Designing a minibinder against an NmrA family protein

Target, an NmrA family NAD(P)-binding protein from Actinomycetes: MWTIIKPGFFMENFRLDASYLLPRGVEGGIVSVLKPSTRLSLVAVHDIGVTVAAAVAEPARFHRVELELASDHLPMTAIAETLGRALGAPLTAPDMTEAEALAAGMPAYAGLSMELMNLAGQPARPEFARELGIPLTSFETWTRTGL

Starting binder, 94 residues: KVARAAVDRDDDNDFFELHLHFPDDDDDDDDDDDDDASGLLVIELDGGTFDFVVTRDDDGDLFLRAPDGAVSASDGNVEEAITAIFDAFLKDRR

Modelled complex:
Amino acid sequence: MWTIIKPGFFMENFRLDASYLLPRGVEGGIVSVLKPSTRLSLVAVHDIGVTVAAAVAEPARFHRVELELASDHLPMTAIAETLGRALGAPLTAPDMTEAEALAAGMPAYAGLSMELMNLAGQPARPEFARELGIPLTSFETWTRTGL
Amino acid sequence: KVARAAVDRDDDNDFFELHLHFPDDDDDDDDDDDDDASGLLVIELDGGTFDFVVTRDDDGDLFLRAPDGAVSASDGNVEEAITAIFDAFLKDRR
């Protein structure tokens, strides 16, 4: 029996201490080549843990499943608005070039994967895990408990 | 130690996959030994893999054990163990 779990974009990437999407703190805003309309298949790390626990408890139920795991699916504009409310500051979805993002502190390794997300999106969707009975954490809920 | 090398493998766009493997139990042998509960969890991160043995004890509780013995979790702790692995990876990625 086998199962494959394929997590989406980690919500934890938006934490200040991750130095990934907010490399200059809240005052520097979101730094990314992800476009305002790009939708992310977000996943809370806790939901990965819940999913693994469910799969090891019931291997036959997950047999031959390739789960594209997402907790939420939102455009960058909605992500920025939700994050800004949680952090107590106005945040917007950036529309910047790679050169601008690198100069503002985007990690060098992030640009290629983010441009591929702009072009092709991400396949994970919350309904896939919900169909398996897995409880999920919305991005808004995550910003209150995991940020 | 683990994640930074995976940037060079990022051209296939697979950052992370978790593979669960359990032996087939179509065996009718009545020796119902404890190895029937054994499984393998492979966590593929950027630039590396982590292998965990998954076992059940006599009470039916699940355990995750790294080969070096550094990580162990029960049913109530599997979520926390997996969460901790990914949290550590994300912090080390900088």

The site combined the target's N-terminal strand, a loop carrying Phe10, and a helix presenting Val45, Ile48, Val52 and Val56. The binder's first strand paired with the target strand through backbone hydrogen bonds, while its second helix lay across the target helix and Phe10. All structures and binding effects here were computed, not observed. Each candidate was compared with the baseline, the best design up to that point.

My read on F22Y+D87P was a probable large loss in affinity. Binder loop residue Phe22 had touched target Met1, Val56 and Pro59, and binder Asp87 had sat near the like charge of target Glu12. No reliable pose emerged. Proline removed that charge but lacks a backbone hydrogen bond donor, so it may have disrupted the binder's second helix.

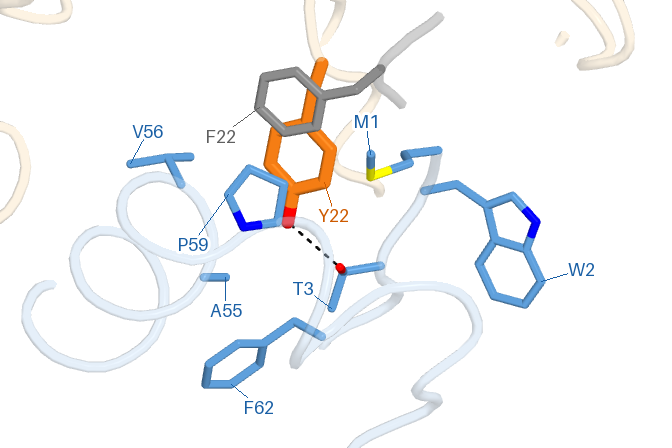
F22Y near target Met1, Val56 and Pro59, with the old side chain gray, the new one orange and target residues blue. These views use one predicted model apiece and draw its polar contacts as dashes; the text counts only contacts that most of the models share.

There was reason to expect that E79D+R94F weakened binding. Binder Glu79 had rested on target Gly49 and Val50, and the binder's terminal Arg94 had hydrogen-bonded to the backbone of target Asp17. Aspartate has less reach, and a phenyl ring cannot donate that bond, but an uncertain pose left both explanations untested.

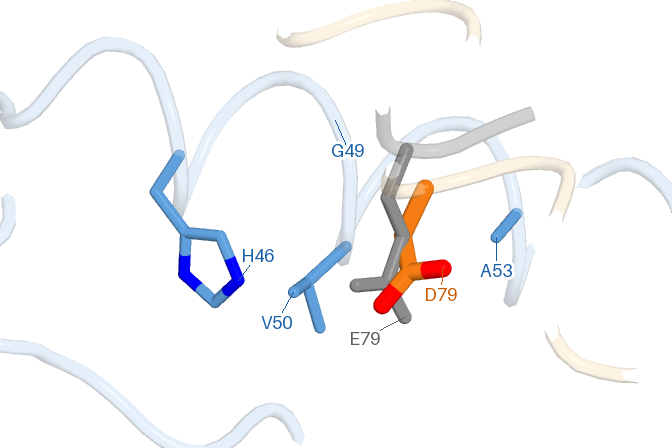
E79D beside target His46, Gly49, Val50 and Ala53.

Against the baseline, H19N+L90G lost on predicted affinity. Binder His19 had touched target Ile4, and binder Leu90 had covered target Phe10 and Glu12. The candidate could not be placed with confidence. Glycine offers no side chain for packing and tends to loosen helices, making it a plausible cause.

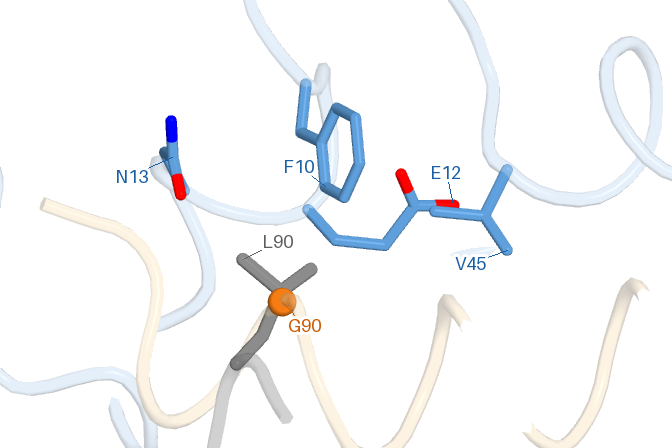
L90G near target Phe10, Glu12, Asn13 and Val45.

Predicted affinity for E79W+R93M went down, with no dependable pose. Tryptophan may have been too bulky where binder Glu79 met the target helix. Methionine also could not reproduce the hydrogen bonds from binder Arg93 to target Asn13 and Tyr109.

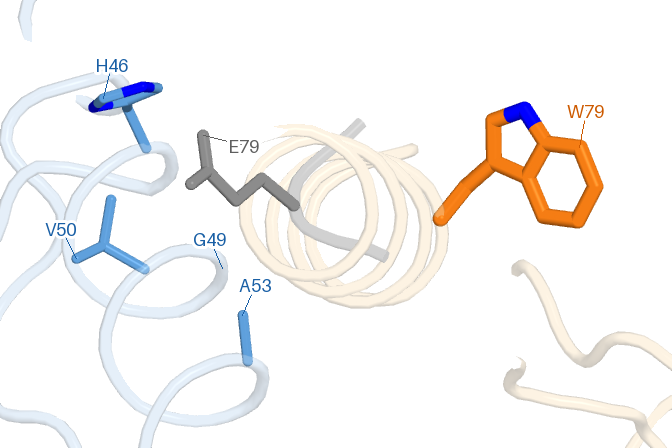
E79W laid onto the earlier pose, beside target His46, Gly49, Val50 and Ala53.

Once D14S+F16V was made, the binder was expected to grip more tightly, and this became the baseline. Binder loop position 14 had no lasting target contact before or after. On the first strand, Val16 touched target Pro7 and Phe10 just as Phe16 had. The contacts did not explain the gain, although valine's preference for strands may have helped.

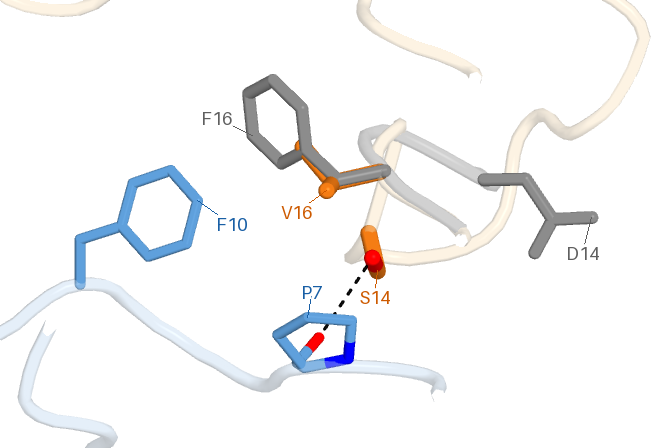
F16V and D14S, with target Pro7 and Phe10.

For V2R+D12S, the computed verdict was stabilizing for binding, and both changes were carried forward. Neither binder position, in the first helix and a loop respectively, steadily touched the target before or after. Binder Arg94 even lost its hydrogen bond to target Asp17. Making an acidic binder less negative might have helped, but the contacts offered no explanation.

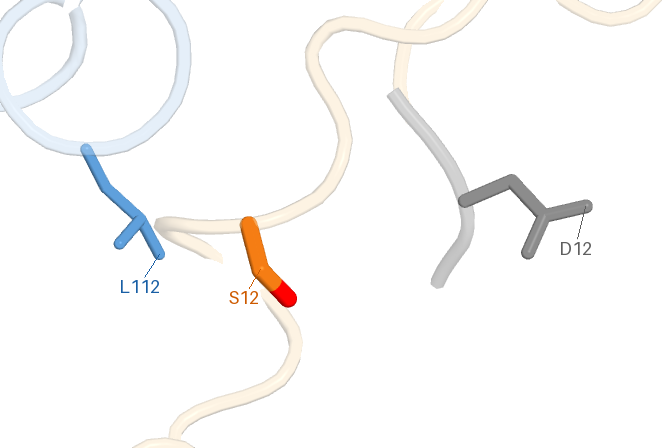
D12S near target Leu112, with the old binder laid onto the new pose.

I read F22D+F86L as a probable loss in affinity. Binder Asp22 only grazed target Met1, giving up the backbone pairing and nonpolar packing of Phe22. On the binder helix, Leu86 touched target Val45 and Ile48 but no longer Phe10. The first strand slid by two residues, pairing binder Val16 with target Ile5. A charge probably suited the nonpolar patch around target Val56 and Pro59 poorly.

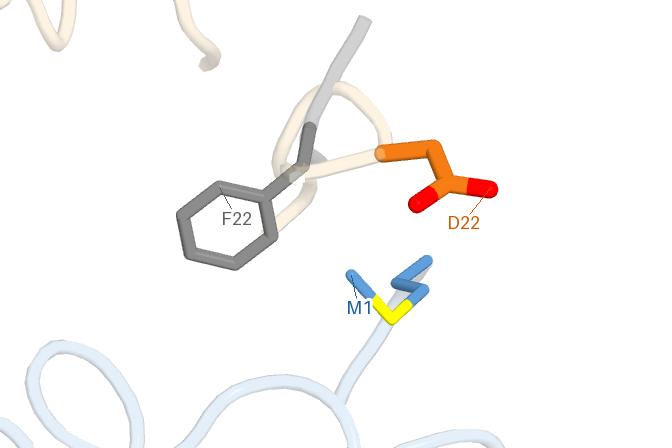
F22D near target Met1, with the old binder laid onto the new pose.

L20V+R94Q was expected to make binding weaker. Binder Val20 kept the backbone bond to target Thr3 and the contact with target Val56, but lost leucine's packing against Thr3. Binder position 94 stayed marginal with either side chain. The shorter valine may have filled the space between the target's strand and helix less well.

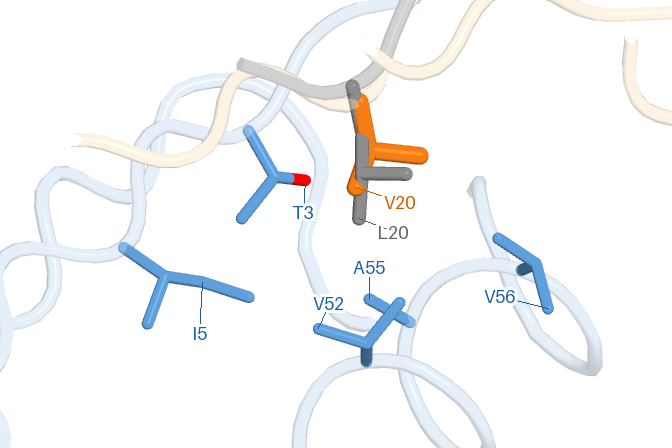
L20V among target Thr3, Ile5, Val52, Ala55 and Val56.

E17I+R93E trailed the baseline in predicted affinity. Binder Glu17 had rested against target Lys6, a complementary charge, whereas isoleucine only brushed the target strand. Binder Glu93 lost arginine's hydrogen bonds to target Asn13 and Tyr109, and the pose moved. Either lost polar partnership could have mattered.

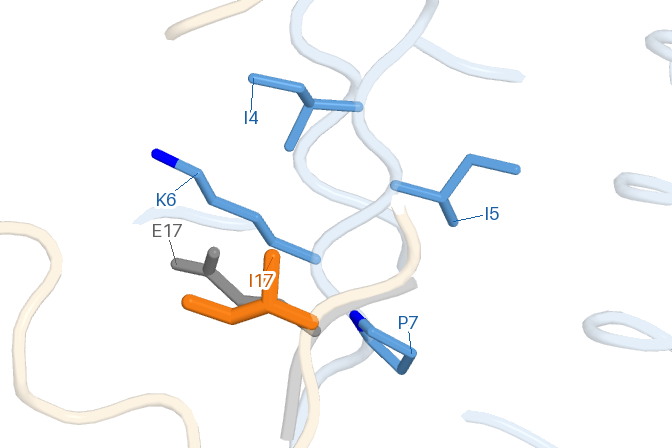
E17I beside target Ile4, Ile5, Lys6 and Pro7.

Predicted affinity for L20Q+L62M went up, making it the baseline. Binder Met62, on the fourth strand, kept leucine's contact with target Val56 but not Ala57. Binder Gln20 paired with target Met1 instead of Thr3, a two-residue shift in strand register, and hydrogen-bonded to the backbone of target Ala55 and Val56. Carbonyls at the end of a helix often lack partners, so a glutamine amide plausibly suited this spot. Binder Val16 left target Pro7 and Phe10, while binder Asp10 reached target Ser113 and binder Asp11 engaged target Phe10. The gain belonged to the pair, since neither change was tried alone.

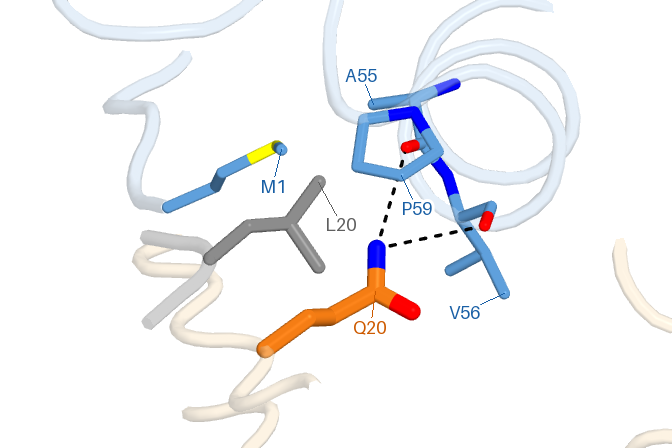
L20Q near target Met1, Ala55, Val56 and Pro59, with the old binder laid onto the new pose.

With V78A+F86L, the modelled grip became much looser. Binder Ala78 still touched target Ala53, but binder Leu86 lost target Phe10. The pose changed, with the binder's second strand now pairing with target Met1 and Thr3, and binder Asp11 losing its hydrogen bonds. Shrinking two side chains on one helix face may have left it poorly seated.

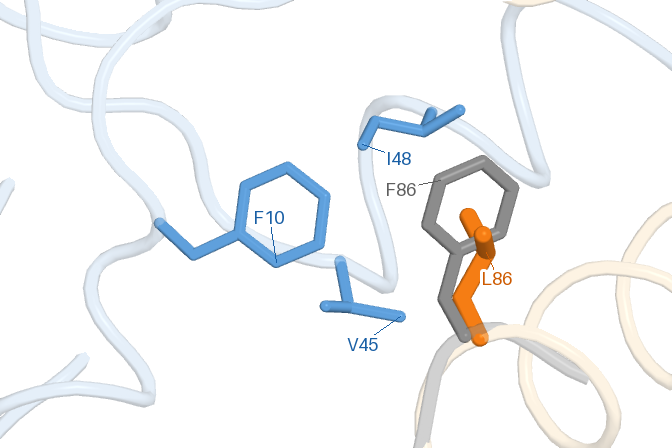
F86L beside target Phe10, Val45 and Ile48.

The computed verdict on D11R+R94Q was neutral for binding, so the baseline stayed. Binder Asp11 had hydrogen-bonded to target Phe10 and Asn13, whereas arginine merely skimmed target Gly121 and Gln122. Binder Gln94 gained a hydrogen bond to the backbone of target Asp17. The effects may have cancelled, or these peripheral contacts may have mattered little.

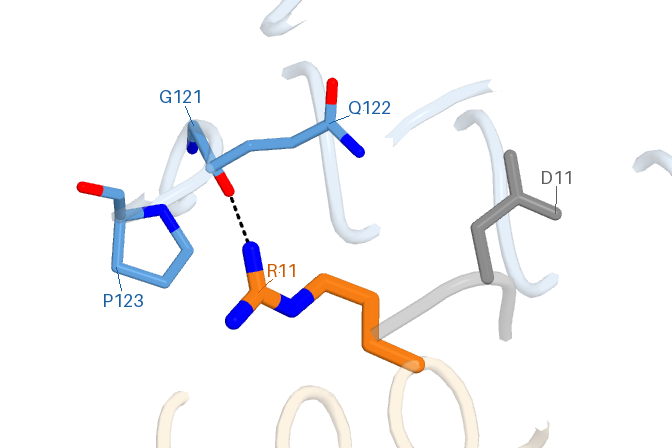
D11R near target Gly121, Gln122 and Pro123, with the old binder laid onto the new pose.

My reading of Q20V+H21Q was that affinity probably fell. Binder Val20 packed against target Thr3, Ala55 and Val56 but could not make glutamine's side-chain hydrogen bonds. Binder position 21 went from no steady contact to grazing target Met1 and Trp2. The strand returned to its earlier register, and binder Asp10 and Asp11 lost contacts, suggesting that Gln20 had helped hold the shifted arrangement.

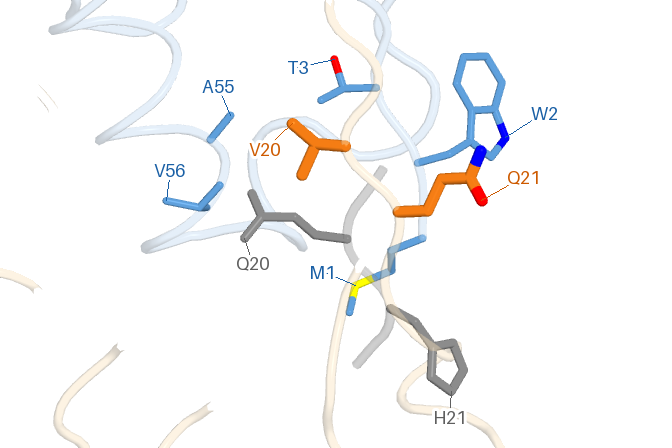
Q20V and H21Q near target Met1, Trp2, Thr3, Ala55 and Val56, with the old binder laid onto the new pose.

There was reason to expect far weaker binding from L41R+F86L, which yielded no trustworthy pose. Binder Leu41, on the second strand, had packed against target Val52, and binder Phe86 against target Phe10, Val45 and Ile48. Arginine probably put a charge in a sheltered nonpolar spot, though the smaller residue at 86 may have contributed.

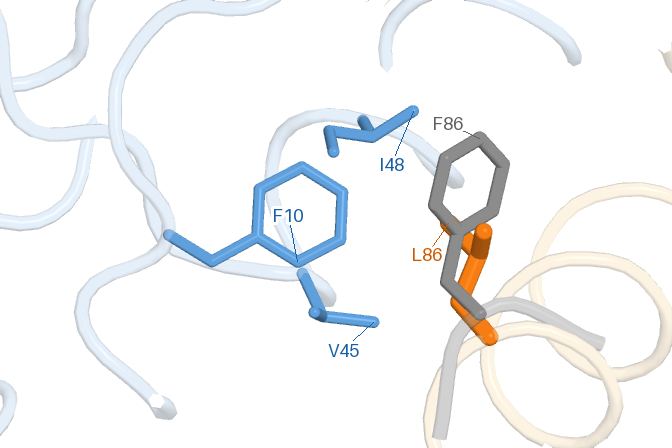
F86L with target Phe10, Val45 and Ile48.

Against the baseline, L18I+R56V lost heavily on predicted affinity. Binder Ile18 kept its backbone pairing with target Thr3 but traded target Ala55 and Val56 for Val52. Binder Arg56, on the third strand, had hydrogen-bonded to the backbone of target Val56, which its replacement could not do. Binder Gln20 also lost its bond there, so the end of the target helix may have been left short of polar partners.

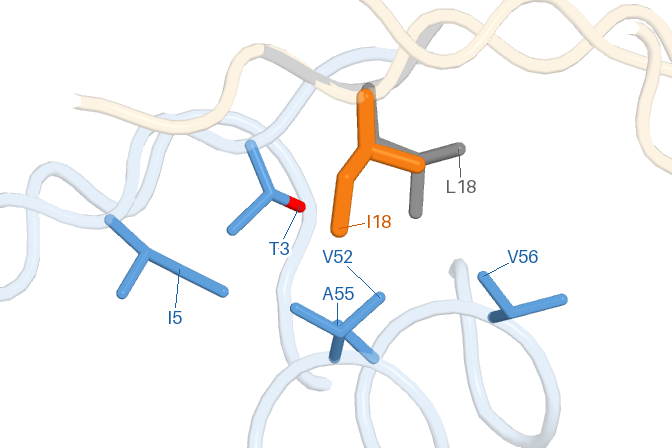
L18I among target Thr3, Ile5, Val52, Ala55 and Val56.

Predicted affinity for L18I+F86L stayed about the same, and the baseline was kept. Binder Ile18 remained paired with target Thr3 and touched target Val52 and Val56. Binder Leu86 kept target Val45 and Ile48 while losing Phe10. Both changes were thus tolerable, at least together. This pointed toward R56V in the preceding loss, and suggested that earlier losses involving F86L depended on its partners.

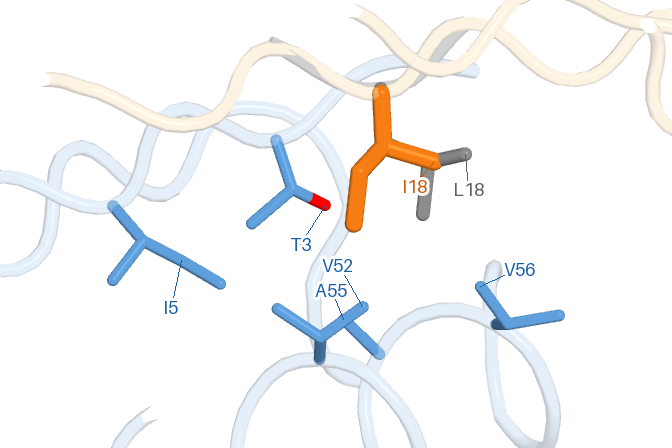
L18I with target Thr3, Ile5, Val52, Ala55 and Val56.

Once Q20F+F86W was made, the binder was predicted to hold on far more loosely. Binder Phe20 packed against target Thr3, Ile5, Ala55 and Val56, but glutamine's side-chain bonds vanished and the strand slipped back. Binder Trp86 kept target Phe10 and Val45 but lost Ile48. Added nonpolar bulk apparently could not replace the polar anchoring, and tryptophan may also have fitted poorly.

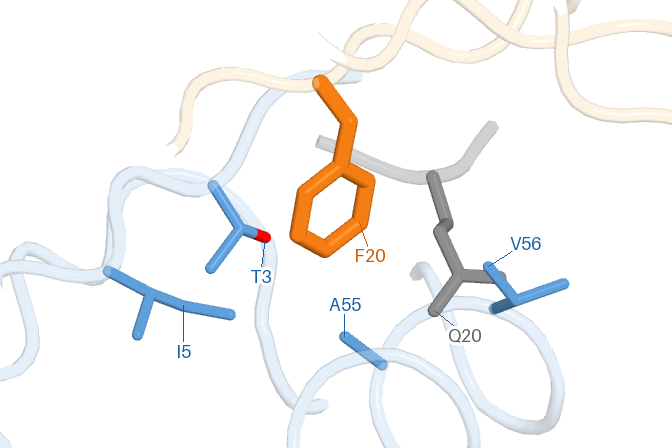
Q20F near target Thr3, Ile5, Ala55 and Val56, with the old binder laid onto the new pose.

The best design carried V2R+D12S+D14S+F16V+L20Q+L62M. It was predicted to bind far better than the starting binder, with a confidently modelled interface.

Final binder: KRARAAVDRDDSNSFVELHQHFPDDDDDDDDDDDDDASGLLVIELDGGTFDFVVTRDDDGDMFLRAPDGAVSASDGNVEEAITAIFDAFLKDRR

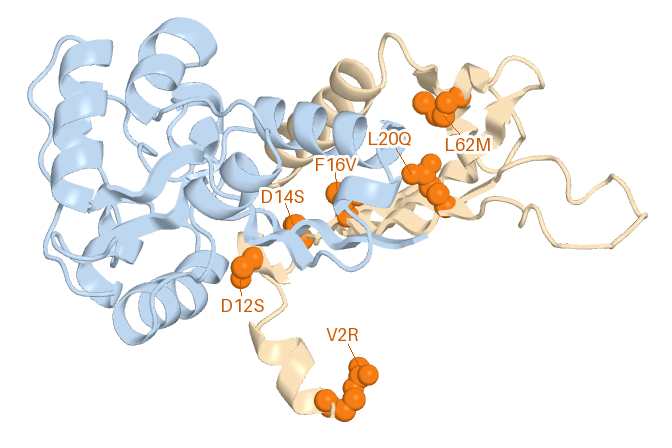
The final complex, with the target pale blue, the binder pale orange and side chains that differ from the start as orange spheres.

Overall, the predictions favored a binder that extended the target's sheet, with binder Val16, Leu18 and Gln20 pairing with target Ile5, Thr3 and Met1. They favored side chains able to donate hydrogen bonds to the end of the target helix, as binder Gln20 and Arg56 did. Nonpolar binder residues at 18, 22, 41, 62, 78, 82, 86 and 90 covered that helix and target Phe10 and Pro59, with some room for similar side chains at 18 and 86. At the rim, binder Glu79 met target His46 and binder Arg93 met target Asn13, while positions 11 and 94 seemed more forgiving.

Although every change was tested in a pair, the predictions argued against charges at binder positions 22 and 41, proline or glycine in the contacting helix, shrinking positions 78 and 86 together, and nonpolar replacements for binder Gln20, Arg56 or Arg93.